Interviewer: The target is a DUF4262 domain-containing protein from Pseudonocardiaceae, with this sequence: MRVRREGNGHRVRLETELRSRVDSAGYAVLAVFDPEEEAPPLTYSLGVWRSFGVPEVVTVGVDHDLGTALVEEYVCRSRDGERFKPGRPYAGFLDDLPVIFERVSPAHHADWLGSAAVLYPDRAFPMVQLLVPDPLGLWPWQPDAPRDFVQSQPVLTASGRPESWNPEVERQ

The starting minibinder is: MTLREFLKKLLDEELEKFFKKNEDGIYIMDKELTPEEKEKALDLYVKKLKEYAKKNGIDITVIKDGDKIYMIPNPK

Modelled complex:
């Protein structure tokens, strides 16, 4: 029995699978794990902007099962008409804690979103990061946030910091 | 369920032998592994991922390309 060499055919298979999902459902979800890199886990959408007119979404630093569920929830709620303003807390993505969104700088598209070129060869598309707090409800930029949590969830804004988050709105 | 507790679901005692947690809290594959050991670790990770997905009703396509693992949810 011949053992298939997965390395040579996998890039073509990956692109084929992504295109197939976009053709059939309007979008795909892609989770990438590189066990030899120090980069945190990455899950993102592909095709949501083209098909539904809302930003693509990415999660960073969460396990891929959770990241996938978060991306799918974002797409589902966006297709139902909900819109997510950067910097505001939103319930319903996590059991007990809110999430927030921040705009992803286009400068990060090439470094983080390699498969996006399948649909967006010029890398010109809007994207938001869905940010997850730590178990105590802290965001990565807050002073008491644990170091490993901060390092695992880089903020992909142009500044590397929250650009839309407003603690005063959160309290309201 | 905490974010840390969720990450540990796939990195049990059997799998953690092949990974190290760096200074930033990110699990990466032990760079001292032989190519054969890396392949075994990747296969074991894929197996545990598929078992977790089946237990939780999650239907995904898993593609191993070189040393990277790509996970694409199947449409329903």
């Amino acid at each position: 029995m011949r053992v298939r060499r997965e390395g040579n055919g996998h890039r073509v298979r990956l692109e084929t699978e992504l295109r197939s999902r976009v053709d059939s459902a309007g979008y795909a979800v892609l989770a990438v794990f590189d066990p030899e890199e120090e980069a945190p886990p990455l899950t993102y959408s592909l095709g949501v902007w083209r098909s539904f007119g809302v930003p693509e979404v990415v999660t960073v630093g969460v396990d891929h099962d959770l990241g996938t569920a978060l991306v799918e929830e974002y797409v589902c709620r966006s297709r139902d008409g909900e819109r997510f303003k950067p910097g505001r807390p939103y319930a319903g993505f996590l059991d007990d804690l809110p999430v927030i969104f921040e705009r992803v700088s286009p400068a990060h598209h090439a470094d983080w979103l390699g498969s996006a070129a399948v649909l967006y060869p010029d890398r010109a598309f809007p994207m938001v990061q869905l940010l997850v707090p730590d178990p105590l409800g802290l965001w990565p930029w807050q002073p008491d946030a644990p170091r490993d949590f901060v390092q695992s969830q880089p903020v992909l804004t142009a500044s590397g910091r929250p650009e839309s988050w407003n603690p005063e709105v959160e309290r309201q | 369920m905490t974010l840390r507790e969720f990450l540990k679901k796939l990195l049990d005692e059997e799998l953690e032998k092949f990974f190290k947690k760096n200074e930033d809290g990110i699990y990466i594959m032990d760079k001292e592994l032989t190519p054969e050991e890396k392949e075994k670790a990747l296969d074991l990770y894929v197996k545990k991922l598929k078992e977790y997905a089946k237990k939780n009703g999650i239907d995904i396509t898993v593609i191993k390309d070189g040393d990277k693992i790509y996970m694409i949810p199947n449409p329903k």

Designer: Every structure and binding outcome here is a computed prediction, not a measurement.

Interviewer: Binder Pro73, in strand 4, touches target Val29 and hydrogen-bonds through its backbone to target Arg21. Does Pro73Phe improve predicted affinity over the start?

Designer: No, it is about equal. Phenylalanine rests against target Val29, Ala31 and Thr68, and its backbone bonds to Val29 instead. Neighboring binder residues lose some packing, which may offset the gain.

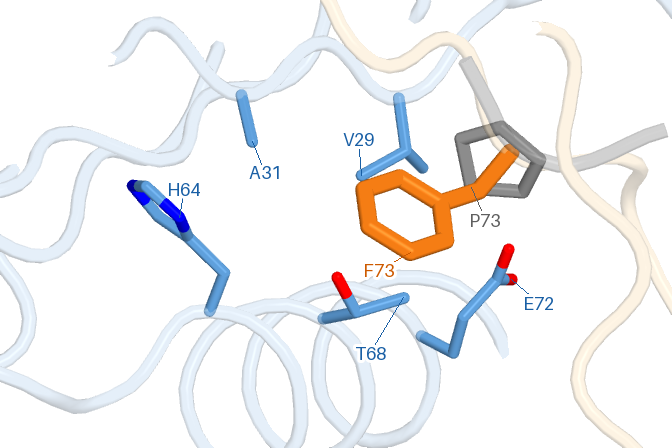
Pro73Phe with target Val29, Ala31 and Thr68, showing the old side chain in gray, the new in orange and target residues in blue. Here and below, any dashes link polar atoms that lie close in one sampled model; the description keeps to bonds found in a majority of the models.

Interviewer: Lys9Glu changes a residue in binder helix 1 with no steady target contact. Which is predicted to bind more tightly, variant or start?

Designer: The variant, which becomes the running best. Glutamate makes no steady contact either, so the contacts don't explain the gain.

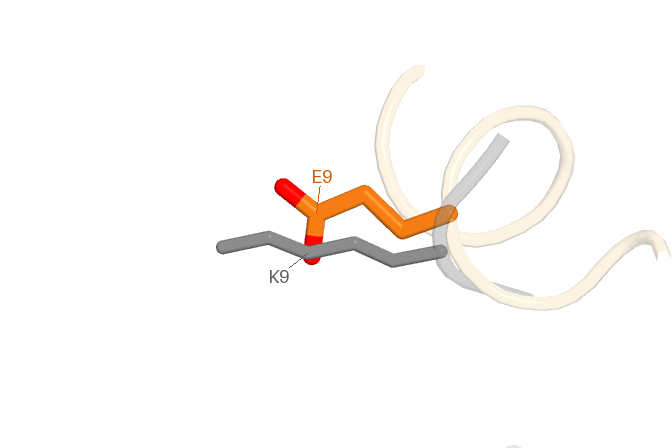
Lys9Glu, with the old binder laid onto the new pose and no target residue nearby.

Interviewer: Binder Ile58 sits in a loop, without lasting target contact. Briefly, Ile58Asp and predicted binding?

Designer: No real effect. Aspartate also stays off the target, so the position probably matters little to the interface. Isoleucine stays.

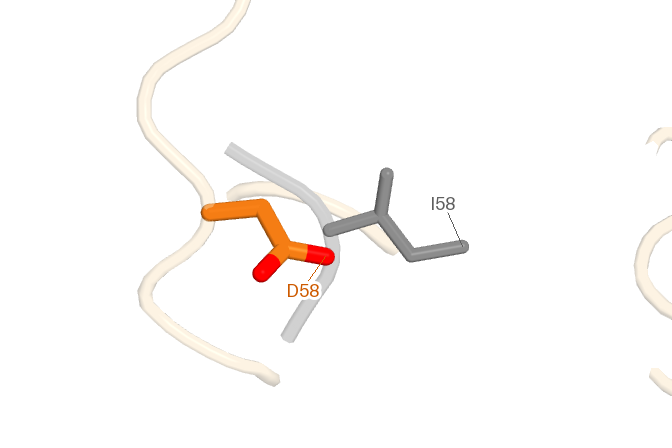
Ile58Asp, with no target residue close enough to draw.

Interviewer: Lys50, in binder helix 3, lies near the likewise positive target Arg13. Does Lys50Glu give better predicted affinity than the running best has?

Designer: No, about equal, so it isn't kept. Glutamate does form a salt bridge with that arginine, but such pairs often gain little where water competes for the charges.

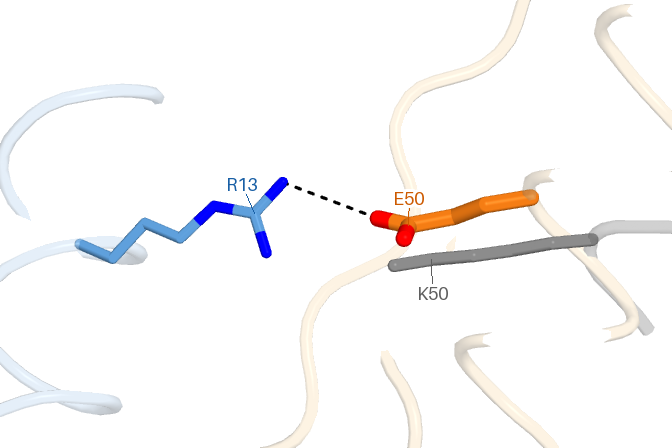
Lys50Glu beside target Arg13.

Interviewer: Arg4, in binder helix 1, has no steady target partner in the running best. Compare Arg4Asn: which binds more tightly in the models?

Designer: Neither, and arginine stays. Asparagine hydrogen-bonds to target Asp63 and, through its backbone, to target Asp65. These bonds may merely replace bonds to water.

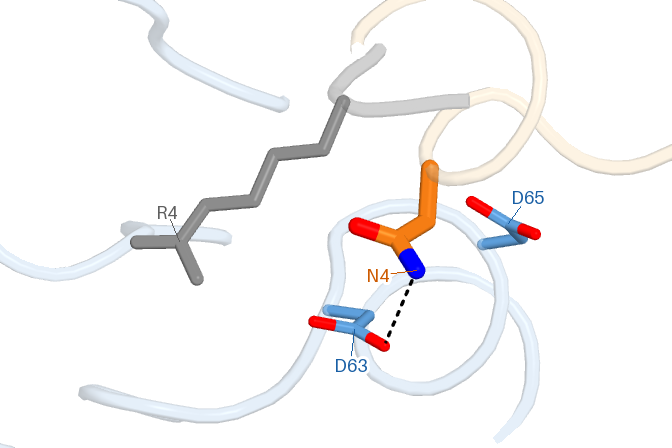
Arg4Asn with target Asp63 and Asp65, the old binder laid onto the new pose.

Interviewer: Binder Asp65, in strand 3, touches target Leu14 and forms a salt bridge with target Arg11. What does Asp65Glu do to predicted binding?

Designer: Essentially nothing, so it is set aside. The longer side chain touches both residues but loses the salt bridge, suggesting that this charge pair is dispensable.

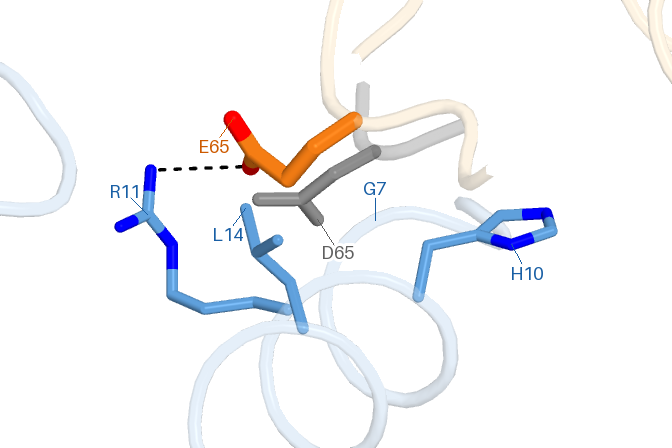
Asp65Glu with target His10, Arg11 and Leu14.

Interviewer: Glu5, in binder helix 1, has no consistent target contact. Does Glu5Ser raise predicted affinity?

Designer: No, it roughly matches the running best, which stands. Serine reaches target Phe33, but probably buries too little surface to matter.

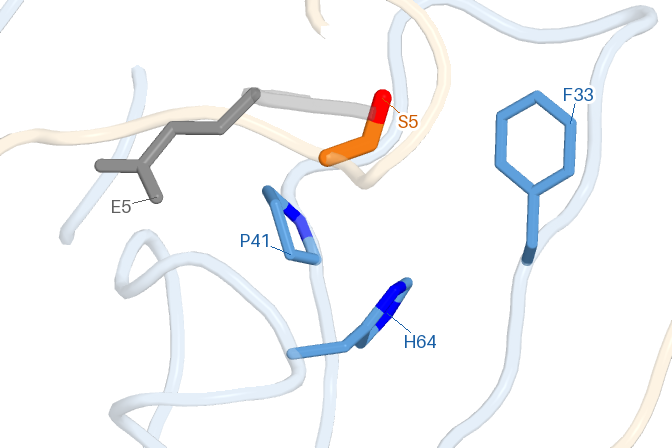
Glu5Ser with target Phe33, Pro41 and His64, the old binder laid onto the new pose.

Interviewer: Ile69, in binder strand 4, lies against target Phe33, and their backbones are hydrogen-bonded. Which is predicted to bind more tightly, Ile69Tyr or the running best?

Designer: The running best, by far. Tyrosine keeps those contacts and adds target Pro35, but the binder shifts, and its Lys68 and Pro73 lose touch with target Asp34 and Thr68, respectively. The ring is probably too bulky for the original fit.

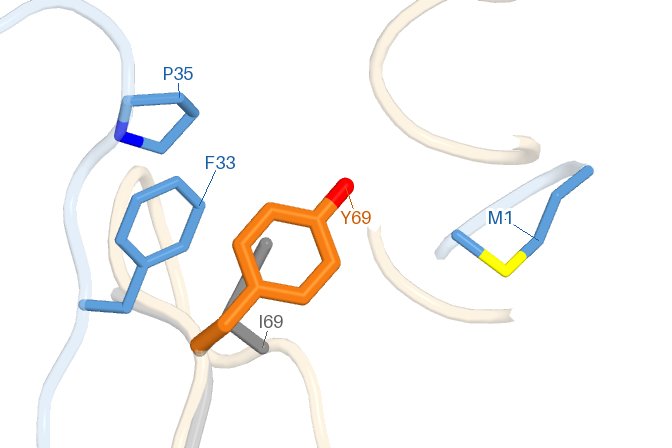
Ile69Tyr with target Met1, Phe33 and Pro35.

Interviewer: Ile69Trp replaces that same isoleucine beside target Phe33. Its predicted effect on binding?

Designer: It impairs it severely. No reliable bound arrangement emerges, so there are no contacts to interpret. As with tyrosine, a large ring may not fit.

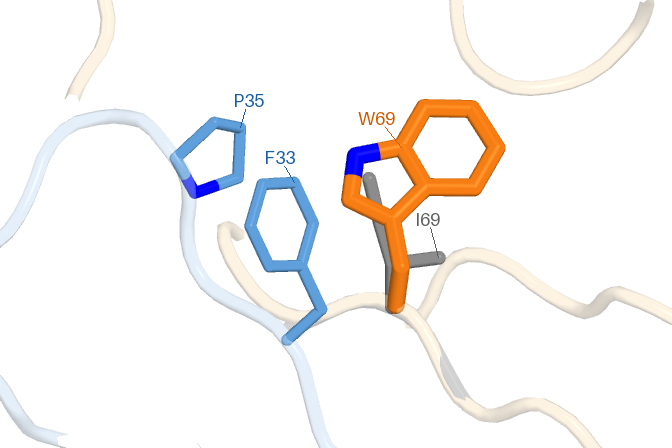
Ile69Trp with target Phe33 and Pro35.

Interviewer: Does Ile69Glu, again replacing the partner of target Phe33, give better predicted affinity?

Designer: No, far poorer, and the binder's placement is uncertain. A charge is probably costly in these nonpolar surroundings. Together, the substitutions here suggest a need for a compact hydrophobic side chain suited to a strand, and isoleucine stays.

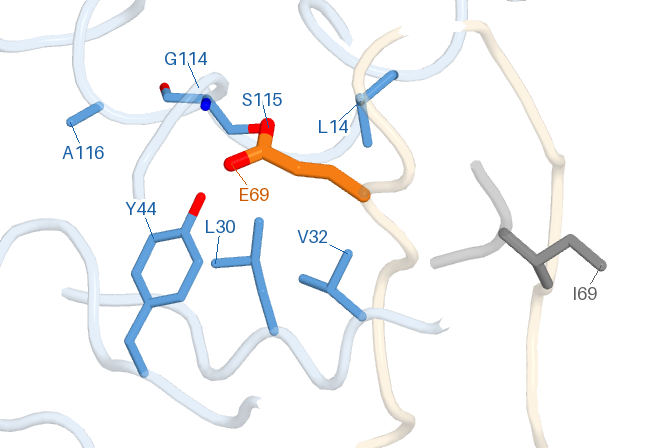
Ile69Glu laid onto the earlier design's pose, with target Leu14, Leu30, Val32 and Tyr44.

Interviewer: Ile28, in binder strand 2, touches target Glu36 and Glu38. Compare Ile28Asp with the running best: which has the tighter predicted binding?

Designer: The running best does. Aspartate holds neither contact, and binder Met29 loses its backbone hydrogen bond to target Pro35. Repulsion from this acidic target loop is a likely cause.

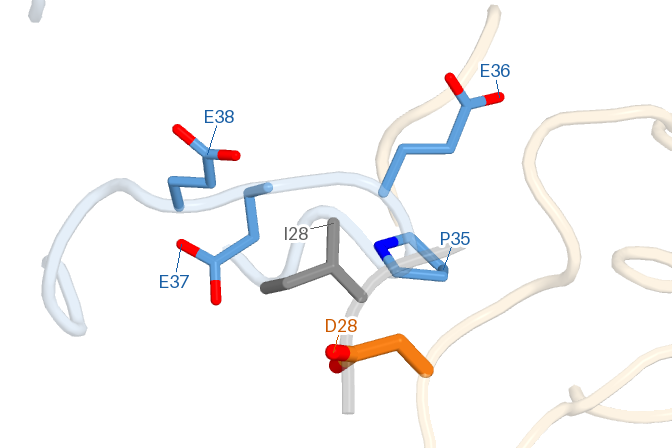
Ile28Asp with target Pro35, Glu36, Glu37 and Glu38.

Interviewer: Lys68Gln+Met71Glu changes binder strand 4. Lys68 touches target Val32 and Asp34, while Met71 touches target Ala31 and His64 and pairs backbones with that alanine. The effect on predicted binding?

Designer: The pair impairs it and is dropped. Glutamine preserves lysine's contacts, whereas glutamate keeps the backbone bond but loses methionine's packing. That loss is a plausible cause, though neither substitution is tested alone.

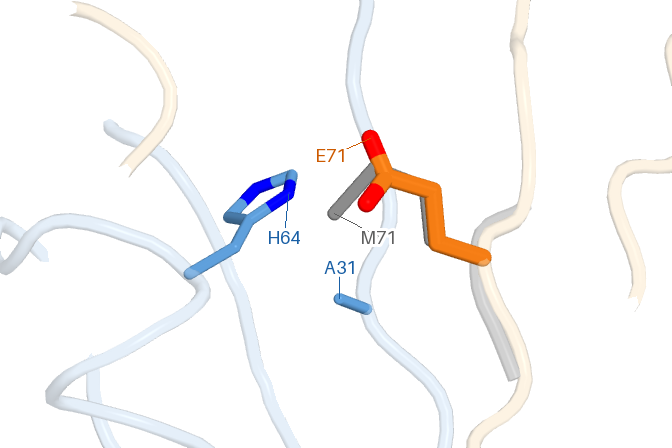
Met71Glu with target Ala31 and His64.

Interviewer: Binder Tyr45, in helix 3, rests on target Phe33, and binder Asp65 still touches target Leu14 and pairs with the charge of target Arg11. Does Tyr45Phe+Asp65Ser give better predicted affinity?

Designer: Yes, and it becomes the running best. Phenylalanine keeps the aromatic contact, while serine only grazes target His10, Arg11 and Leu14, without the salt bridge. Shedding the ring's hydroxyl or the aspartate's charge might make burial easier, but the credit can't be assigned to either.

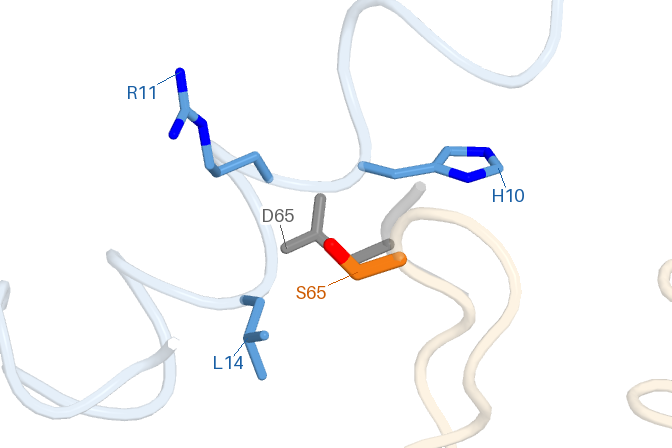
Asp65Ser with target His10, Arg11 and Leu14.

Interviewer: Leu15, in binder helix 2, has no steady target contact. Which is expected to bind more tightly, Leu15Phe or the running best?

Designer: The variant, so it is carried forward. The new ring has no steady target contact either, but binder Ile28, Phe45 and Leu49 gain contacts with target Glu38, Pro35 and Phe33, respectively, while some near the binder's N-terminus disappear. The larger side chain may adjust how the helices pack.

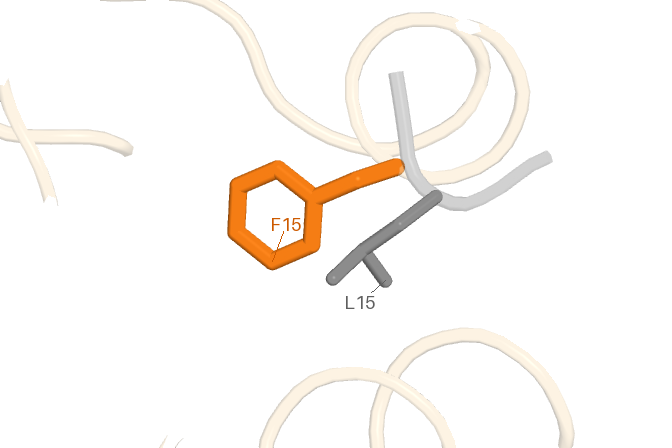
Leu15Phe, with no target residue near enough to show.

Interviewer: Binder Glu32 is a loop residue with no lasting target partner. Briefly, Glu32Asp and predicted binding?

Designer: No appreciable effect, so glutamate stays. Aspartate also lacks a partner, although binder Lys31 gains a hydrogen bond to the backbone of target Glu36. Shortening a side chain while keeping its charge probably changes little here.

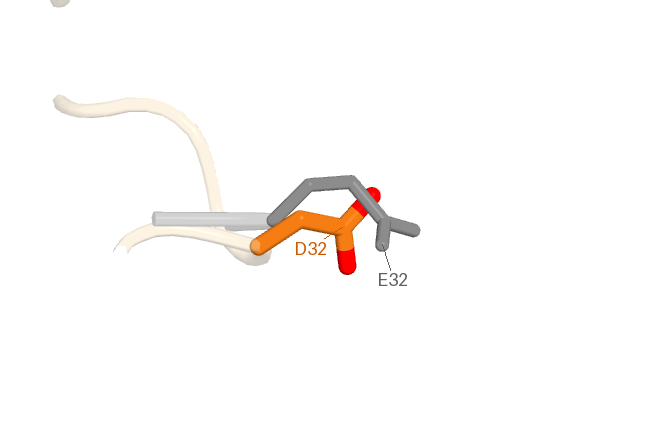
Glu32Asp, with no target residue within drawing distance.

Interviewer: Which design is best overall?

Designer: The one carrying Lys9Glu+Leu15Phe+Tyr45Phe+Asp65Ser. It is predicted to bind far better than the start, and its interface is modelled with confidence. Its sequence is: MTLREFLKELLDEEFEKFFKKNEDGIYIMDKELTPEEKEKALDLFVKKLKEYAKKNGIDITVIKSGDKIYMIPNPK

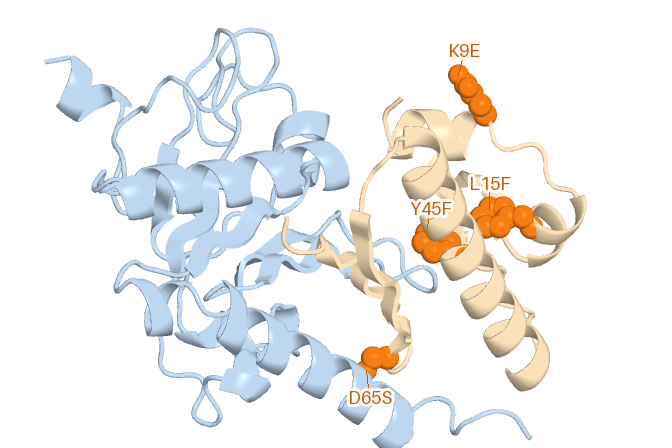
The final complex, with the target pale blue, the binder pale orange and side chains that differ from the start as orange spheres.

Interviewer: What does this target want from a binder?

Designer: The predictions favor a strand running alongside the target's own, with binder Ile69 and Met71 making backbone hydrogen bonds to target Phe33 and Ala31. Position 69 is the most sensitive of those tried, preferring isoleucine to large rings or an acid. Position 71 appears to suit a flexible nonpolar side chain, though that evidence comes from a double substitution.

Around that strand, the models place binder Leu3, Phe45 and Leu49 against target Phe33, and binder Tyr70 against target Leu14, Leu30 and Val32. Binder Thr61, Asn74 and the Pro73 backbone hydrogen-bond to target Arg21. Most of these positions are never varied, so their preferences are less certain.

The predictions also favor glutamate at binder position 9 and phenylalanine at 15, both without direct contact, and phenylalanine at 45 together with serine at 65. An extra salt bridge or hydrogen bond does not reliably help. They favor keeping isoleucine at 28 beside the target's acidic loop, and avoiding acids at 28, 69 and probably 71.